Student: The target is the antitoxin PezA, from Bacillota.

Target sequence: MYKRIKELRKALHFTQQEFADRIGIKRNTIANYETGRNEPIDAVISLICKEFNVNERWLRTGEGEMFLQMTRDEEIAAFIGGALAKETDSFKKRFISMLARLKESDWEVLERMVAGIKKD

Starting antibody Fv: VH: EVQLVESGGGLVQPGGSLRLSCAASGFIFSHYSTHWVRQAPGKGLEWVASISNDDGGTSYADSVKGRFTISADTSKNTAYLQMNSLRAEDTAVYYCARRSKYSLLYWGQGTLVTVSS VL: DIQMTQSPSSLSASVGDRVTITCRASQSIYKYLAWYQQKPGKAPKLLIYSASNLQSGVPSRFSGSRSGTDFTLTISSLQPEDFATYYCQQYLRLPYTFGQGTKVEIK

Predicted complex (target, then binder):
Amino acid sequence: MYKRIKELRKALHFTQQEFADRIGIKRNTIANYETGRNEPIDAVISLICKEFNVNERWLRTGEGEMFLQMTRDEEIAAFIGGALAKETDSFKKRFISMLARLKESDWEVLERMVAGIKKD
Amino acid sequence: EVQLVESGGGLVQPGGSLRLSCAASGFIFSHYSTHWVRQAPGKGLEWVASISNDDGGTSYADSVKGRFTISADTSKNTAYLQMNSLRAEDTAVYYCARRSKYSLLYWGQGTLVTVSS
Amino acid sequence: DIQMTQSPSSLSASVGDRVTITCRASQSIYKYLAWYQQKPGKAPKLLIYSASNLQSGVPSRFSGSRSGTDFTLTISSLQPEDFATYYCQQYLRLPYTFGQGTKVEIK
Repeated sequence: MYKRIKELRKALHFTQQEFADRIGIKRNTIANYETGRNEPIDAVISLICKEFNVNERWLRTGEGEMFLQMTRDEEIAAFIGGALAKETDSFKKRFISMLARLKESDWEVLERMVAGIKKD
Repeated sequence: EVQLVESGGGLVQPGGSLRLSCAASGFIFSHYSTHWVRQAPGKGLEWVASISNDDGGTSYADSVKGRFTISADTSKNTAYLQMNSLRAEDTAVYYCARRSKYSLLYWGQGTLVTVSS
Repeated sequence: DIQMTQSPSSLSASVGDRVTITCRASQSIYKYLAWYQQKPGKAPKLLIYSASNLQSGVPSRFSGSRSGTDFTLTISSLQPEDFATYYCQQYLRLPYTFGQGTKVEIK
């Protein structure tokens, strides 16, 4: 774990002081975590992960990616929410509104049309 | 109190060189990074470069890579921006800045660099 | 690089008006967005960090909010000292990138 704490800090381009400031602990405490002299308790691990959007499994075991990724559904929701909130993008808004009104049979037709475009 | 003071700005011809300084006080210099942000006259802000004053780790904007070099001298509490092969589009006020907990909180007053034939 | 698209580029308003400025990131930056105020001849001043947290000493009429990759700075009742240029900035990763700025002018 201690090597991954240092890897995380370097990937964020933070000094030990800047990293410590973000999570509200002393710089020397971070230094001791990075050497393995002290091990962070579960509460500190959770705080690091929440503050820096870190995958806790990766921090604890090295498994997975360092940072949490938005899921595909979360990315789609953010795109739709952003498009609907903007008053200057009337085409994108109209297109999303049209999609929201499609019946399941219409989606089947659209899927066939899109598949044909890729093959061409 | 945290203070950052830029110096070294001036008039320089295209292709020329200039070195900016950022003198820091009121904090442990080697514990923080130094950032340079510039603003062309009447334009917005552009981040230029940073250095971790402790280990010398650097990062640069694409617009300045290969032309600008950031450095730090912890014995003098001063960071530097060496600007080579200057172009007219480098004309700007150059600010040095330091992070707080989150983003850039402490800024100098800036130094003007004018690149003109 | 993460692009920040800010709108409007300028606006005119009267004292007491509610002012809203928006900023969109080209990809997810989570909560890592700051808002700055800049007056002519001065360095930028940090107003909001983490999308919605008010920097110490900043009046409570300033607020920030986030919806996905869209961010909003609101001034609930514009004061004479609020006529300035405002910038959003992502600080998720280097290079830090700024919006183009919004100039708030007196009507």

Tutor: Every structure and binding effect we discuss is a computational prediction, with nothing measured.

Student: Numbering each chain sequentially, the first trial combines VH Y32->F with VL Y30->R, Y32->V and L94->A. How would you characterise the effect on binding?

Tutor: Unfavourable: predicted binding suffers, and the starting design remains the reference. VH F32 still rests against the target's Q17 and E18, and VL A94 against its H13. But VL position 30 trades a hydrogen bond to the backbone of target L68 for one to N53, and VL V32 cannot make the tyrosine's bond to the backbone of target E51. The binder also shifts its pose. Those lost bonds may matter, but no single mutation can be blamed.

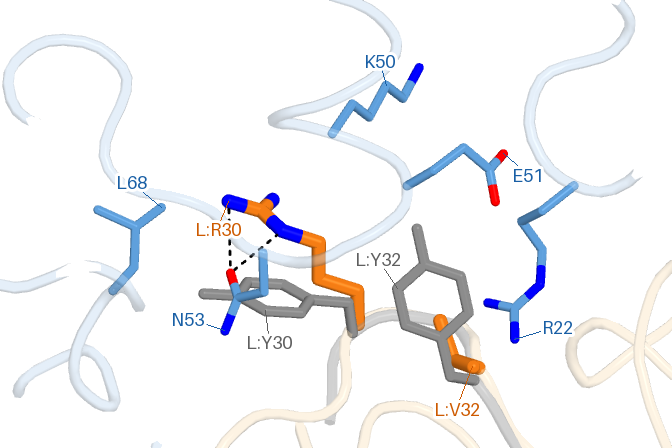
VL Y30->R and Y32->V near target R22, K50, E51, N53 and L68, with the old binder laid onto the new pose, old side chains gray, new ones orange and target residues blue. Dashes in these pictures mark polar contacts in a single prediction; a bond that most other predictions lack is treated as absent in the text.

Student: Does the VH S52->L variant bind less or more avidly than the reference?

Tutor: More avidly, by prediction, so it becomes the reference. The serine only grazes target T15, whereas leucine lies against H13, F14 and T15. VH S50 also gains a hydrogen bond to target H13, though VH K101 loses its backbone bond to target R22. The larger, nonpolar side chain probably covers surface that serine leaves unused.

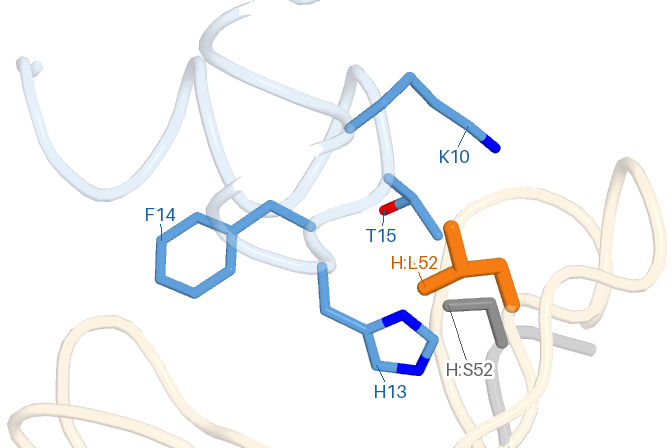
VH S52->L beside target K10, H13, F14 and T15.

Student: Should I prioritize a variant with VH H31->L, VH K101->Q and VL L94->S?

Tutor: No, predicted binding falls, so we keep the reference. VH L31 retains the backbone bond to target T15 but loses histidine's hydrogen bond to Q17 and its contact with R27. VL S94 only brushes target H13, where leucine sits snugly. VH Q101 gains hydrogen bonds to target D21 and R22, which apparently do not make up for the losses.

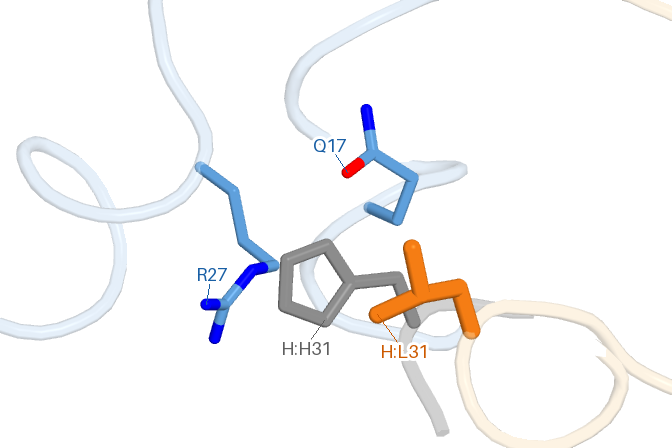
VH H31->L beside target Q17 and R27.

Student: So if I introduce VH D54->E, VH K101->P and VL Y32->N, does binding go down?

Tutor: No, it is predicted to go up, and this is the new reference. VH P101 stays against target D21 and R22 and adds a backbone hydrogen bond to R22. VL N32 bonds to target R22, replacing tyrosine's bond to the E51 backbone. VH E54 gives up aspartate's contact with target T15 and finds no lasting partner. Better engagement of R22 is a plausible explanation, but the gain belongs to the set.

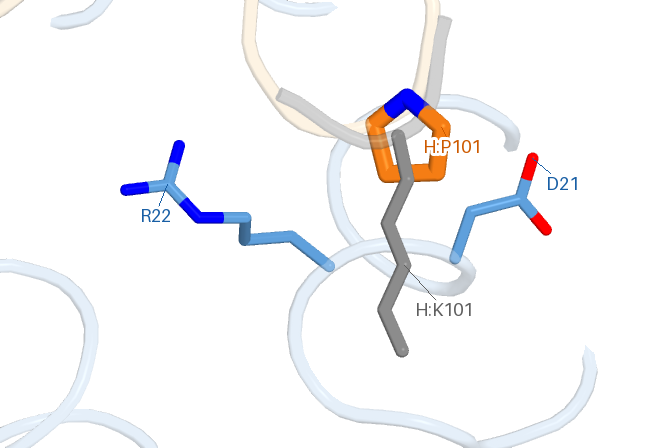
VH K101->P beside target D21 and R22, with the old binder laid onto the new pose.

Student: Tell me plainly whether VH Y102->H helps or harms.

Tutor: Neither, really: predicted binding is about the same, and the reference stands. Both rings lie against target R22. Histidine adds a hydrogen bond to it, and VH S59 comes against target H13, without a clear benefit. Either ring seems adequate beside the arginine.

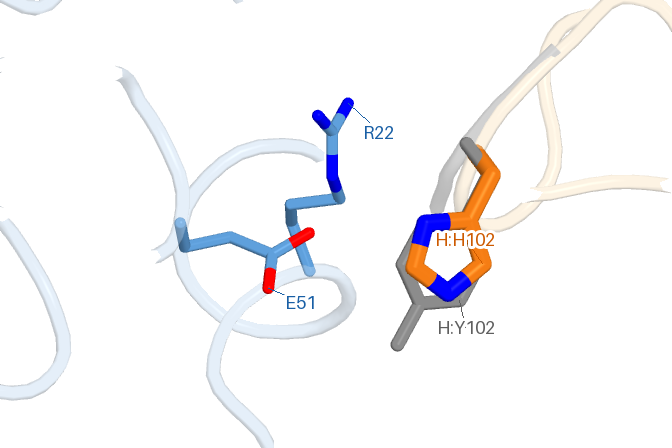
VH Y102->H near target R22 and E51, with the old binder laid onto the new pose.

Student: Does VL Y30->G impair binding?

Tutor: No, predicted binding is left intact, and the reference is unchanged. Removing the ring costs the bond to the backbone of target L68 and most of the contact with N53. Meanwhile VL S28 bonds to target N53, VL L92 meets target F52, and the VH G57 backbone bonds to target H13. These may compensate, or the tyrosine may simply contribute little.

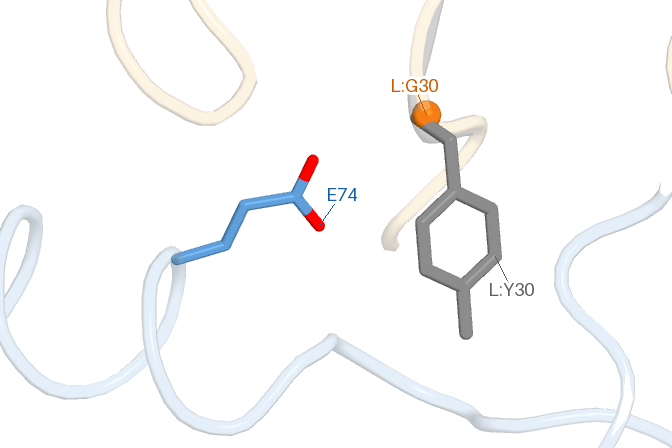
VL Y30->G with target E74, the old binder laid onto the new pose.

Student: How would you characterise VL K31->D?

Tutor: Neutral: predicted binding is essentially unaltered, so the reference stays. This lysine forms a salt bridge with target E51 in the starting design, but has no stable partner in the current reference. Nor does aspartate, which probably explains why reversing the charge matters so little.

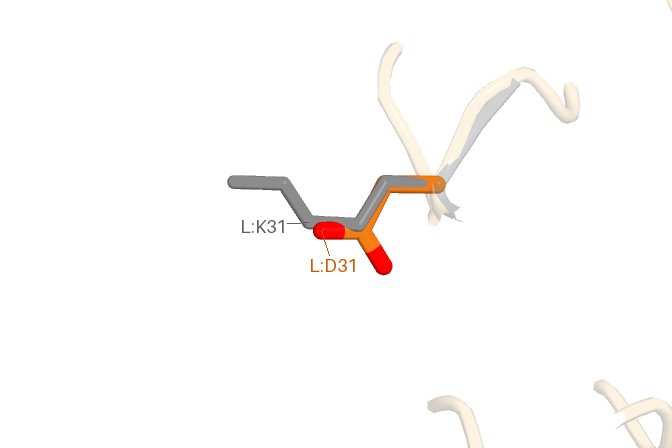
VL K31->D, with the old binder laid onto the new pose and no target residue close enough to draw.

Student: With VH S33->G, I51->Y, G57->S and Y102->N, is binding less or more avid?

Tutor: Far less avid in the prediction, so none is kept. VH G33 preserves the backbone bond to target E18 but lacks the hydroxyl that also bonds to it. VH positions 51 and 57 only skim target H13 before and after, and VH N102 still meets target R22. VH S50 loses its bond to target H13, and VL Y30 its contact with N53. Even a new salt bridge from VH E54 to target R9 does not offset this. A looser hold on E18 and H13 is one possible cause.

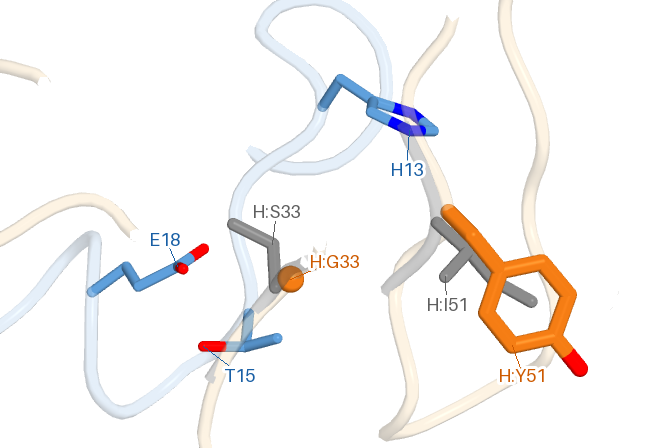
VH S33->G and I51->Y near target H13, T15 and E18.

Student: Should I prioritize VH Y32->L and S50->G together with VL Y30->D and L92->S?

Tutor: No, predicted binding falls sharply, and the reference stays. The variant has no reliable placement on the target, so I can only say what is removed: the VH Y32 ring against target Q17 and E18, the VH S50 hydroxyl bonded to H13, the VL Y30 ring near N53 and L68, and the light touch of VL L92 on L12 and N53. We cannot tell which loss matters most.

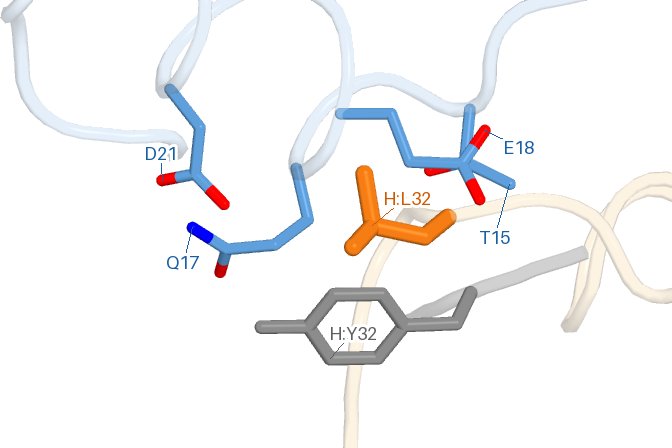
VH Y32->L near target T15, Q17, E18 and D21, with the variant laid onto the earlier design's pose.

Student: If I introduce VH Y32->L, VH T58->N and VL L92->I, does binding go down?

Tutor: Yes, it is predicted to drop steeply, so these are discarded. VH L32 loses target Q17 and only grazes T15 and E18, and the pose moves. VH position 58 stays marginal to target H13, while VL I92 gains contact with target N53. Both variants with VH Y32->L fare badly, suggesting that a flat ring suits Q17 and E18 better than a branched chain, though neither isolates it.

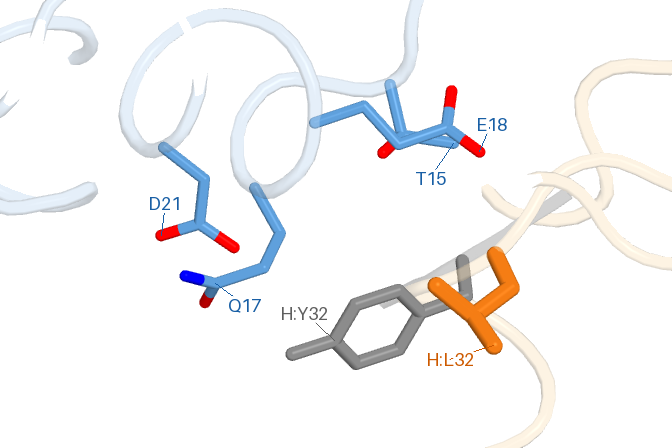
VH Y32->L beside target T15, Q17, E18 and D21.

Student: Plainly, does VL Y30->D alone help or harm?

Tutor: Neither, by prediction, and the reference holds. Aspartate gives up the contacts with target N53 and L68 and only just reaches K50, while VH S59 gains contact with target H13. As with glycine, the tyrosine appears dispensable. This mutation alone is therefore unlikely to explain the large drop in the earlier combination containing it.

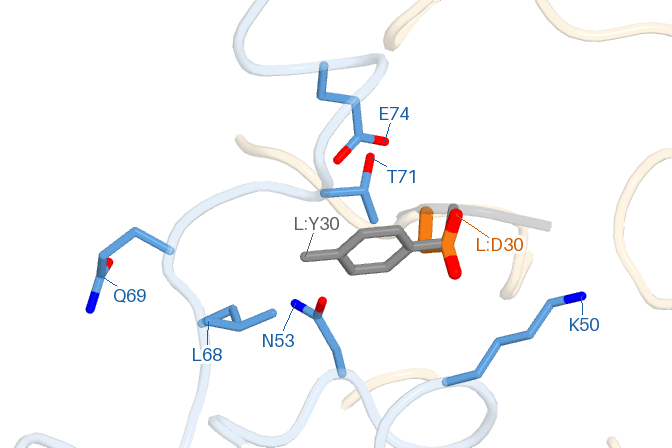
VL Y30->D near target K50, N53, L68, Q69, T71 and E74.

Student: Do VH S100->G, P101->K and Y102->H, with VL Y30->F, impair binding?

Tutor: No, they improve predicted binding, and this becomes the reference. VL F30 lies against target N53 and L68, without tyrosine's hydrogen bond. VH K101 and H102 keep contact with target R22, and K101 with D21, though proline's backbone bond disappears. So does the bond from VH H31 to target Q17. VH position 100 has no persistent contact either way. The contacts do not really explain the gain. Glycine and the removal of proline might let the loop settle better, but that is conjecture.

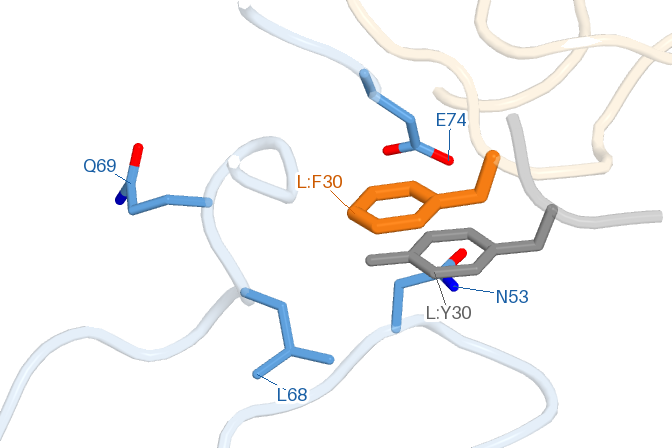
VL Y30->F near target N53, L68, Q69 and E74.

Student: Characterise the effect of VH Y32->F with VL S28->D and N32->D.

Tutor: Neutral: predicted binding hardly changes, and we keep the reference. VH F32 preserves the contacts with target Q17 and E18, suggesting that the ring matters more than the hydroxyl. VL position 28 moves from target M70 to T71. VL N32 bonds to target N53 in this reference, and aspartate keeps that bond while adding a salt bridge to R22. However, VH K101 loses contact with that arginine, which may cancel any benefit.

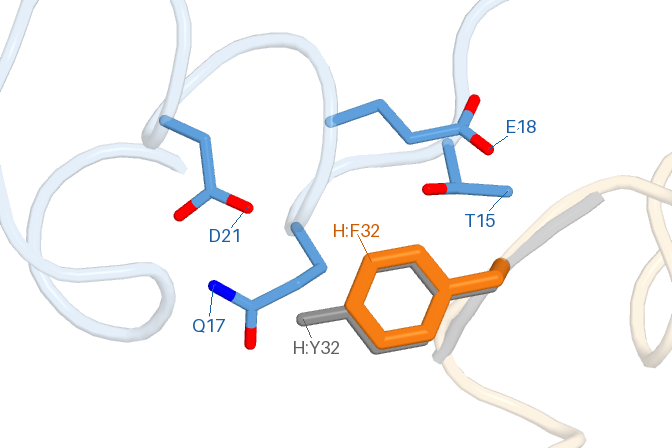
VH Y32->F beside target T15, Q17, E18 and D21.

Student: Would VH H31->W, S33->K and S50->Y, with VL N32->Q, bind less or more avidly?

Tutor: Much less avidly, according to the prediction, so the reference stays. Locally things look promising: VH W31 keeps histidine's contacts, VH K33 forms a salt bridge with target E18, and VH Y50 both bonds to and leans on target H13. But the pose shifts. VH L52 leaves target H13 and F14, while VH R99 loses its bond to the H13 backbone and ends up near the like-charged target R22. VL Q32 also loses the bond to target N53. The bulkier side chains probably displace an arrangement that already fits.

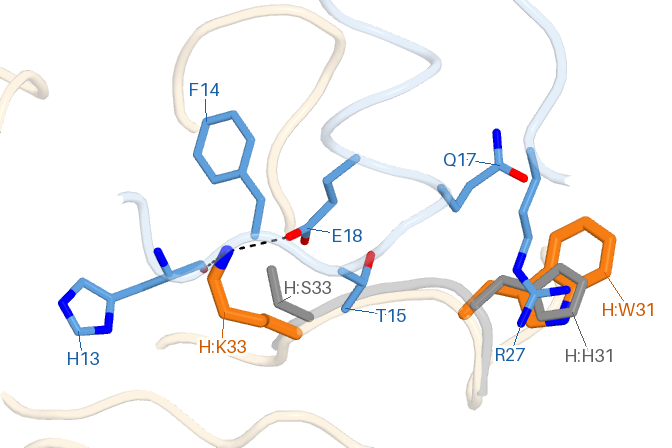
VH H31->W and S33->K near target H13, F14, T15, Q17, E18 and R27.

Student: Which design is best overall?

Tutor: The one from the twelfth trial, with a confidently modelled interface and far better predicted binding than the start. It carries VH S52->L, D54->E, S100->G and Y102->H, plus VL Y30->F and Y32->N. VH position 101 is back to lysine.

Final sequence: VH: EVQLVESGGGLVQPGGSLRLSCAASGFIFSHYSTHWVRQAPGKGLEWVASILNEDGGTSYADSVKGRFTISADTSKNTAYLQMNSLRAEDTAVYYCARRGKHSLLYWGQGTLVTVSS VL: DIQMTQSPSSLSASVGDRVTITCRASQSIFKNLAWYQQKPGKAPKLLIYSASNLQSGVPSRFSGSRSGTDFTLTISSLQPEDFATYYCQQYLRLPYTFGQGTKVEIK

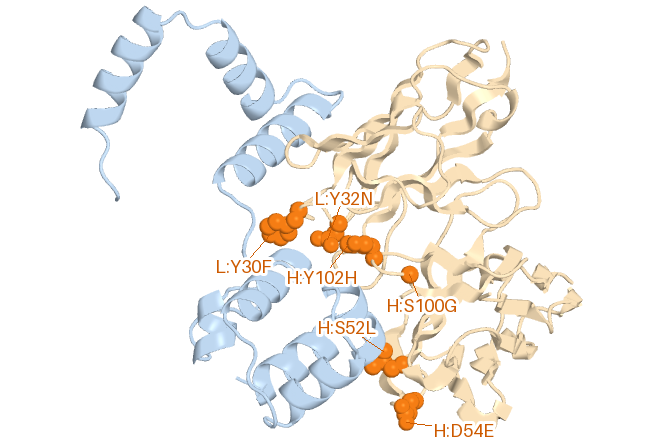
The whole final complex, with the target pale blue, the binder pale orange and side chains that differ from the start as orange spheres.

Student: What does this target want from a binder?

Tutor: The predictions favor a close fit, mainly through VH, to the target's stretch from H13 to R22. The clearest gain is leucine at VH 52, covering target H13, F14 and T15. Around it, they favor small hydroxyl side chains at VH 33 and 50 for target E18 and H13, and an aromatic ring at VH 32 against Q17 and E18, although that evidence comes from combined mutations. The salt bridges from VH R99 to target E18 and VH D55 to target K10 persist in the best design but are never tested by mutation.

Beside target R22, either tyrosine or histidine serves at VH 102. A short polar residue at VL 32 can bond to target R22 or N53, while VL 30 and 31 appear tolerant.

The predictions argue against combinations that strip the ring from VH 32, remove the hydroxyls at VH 33 or 50, or crowd those serine positions with large side chains. An added salt bridge seems to offer little if the fit around target H13 is lost.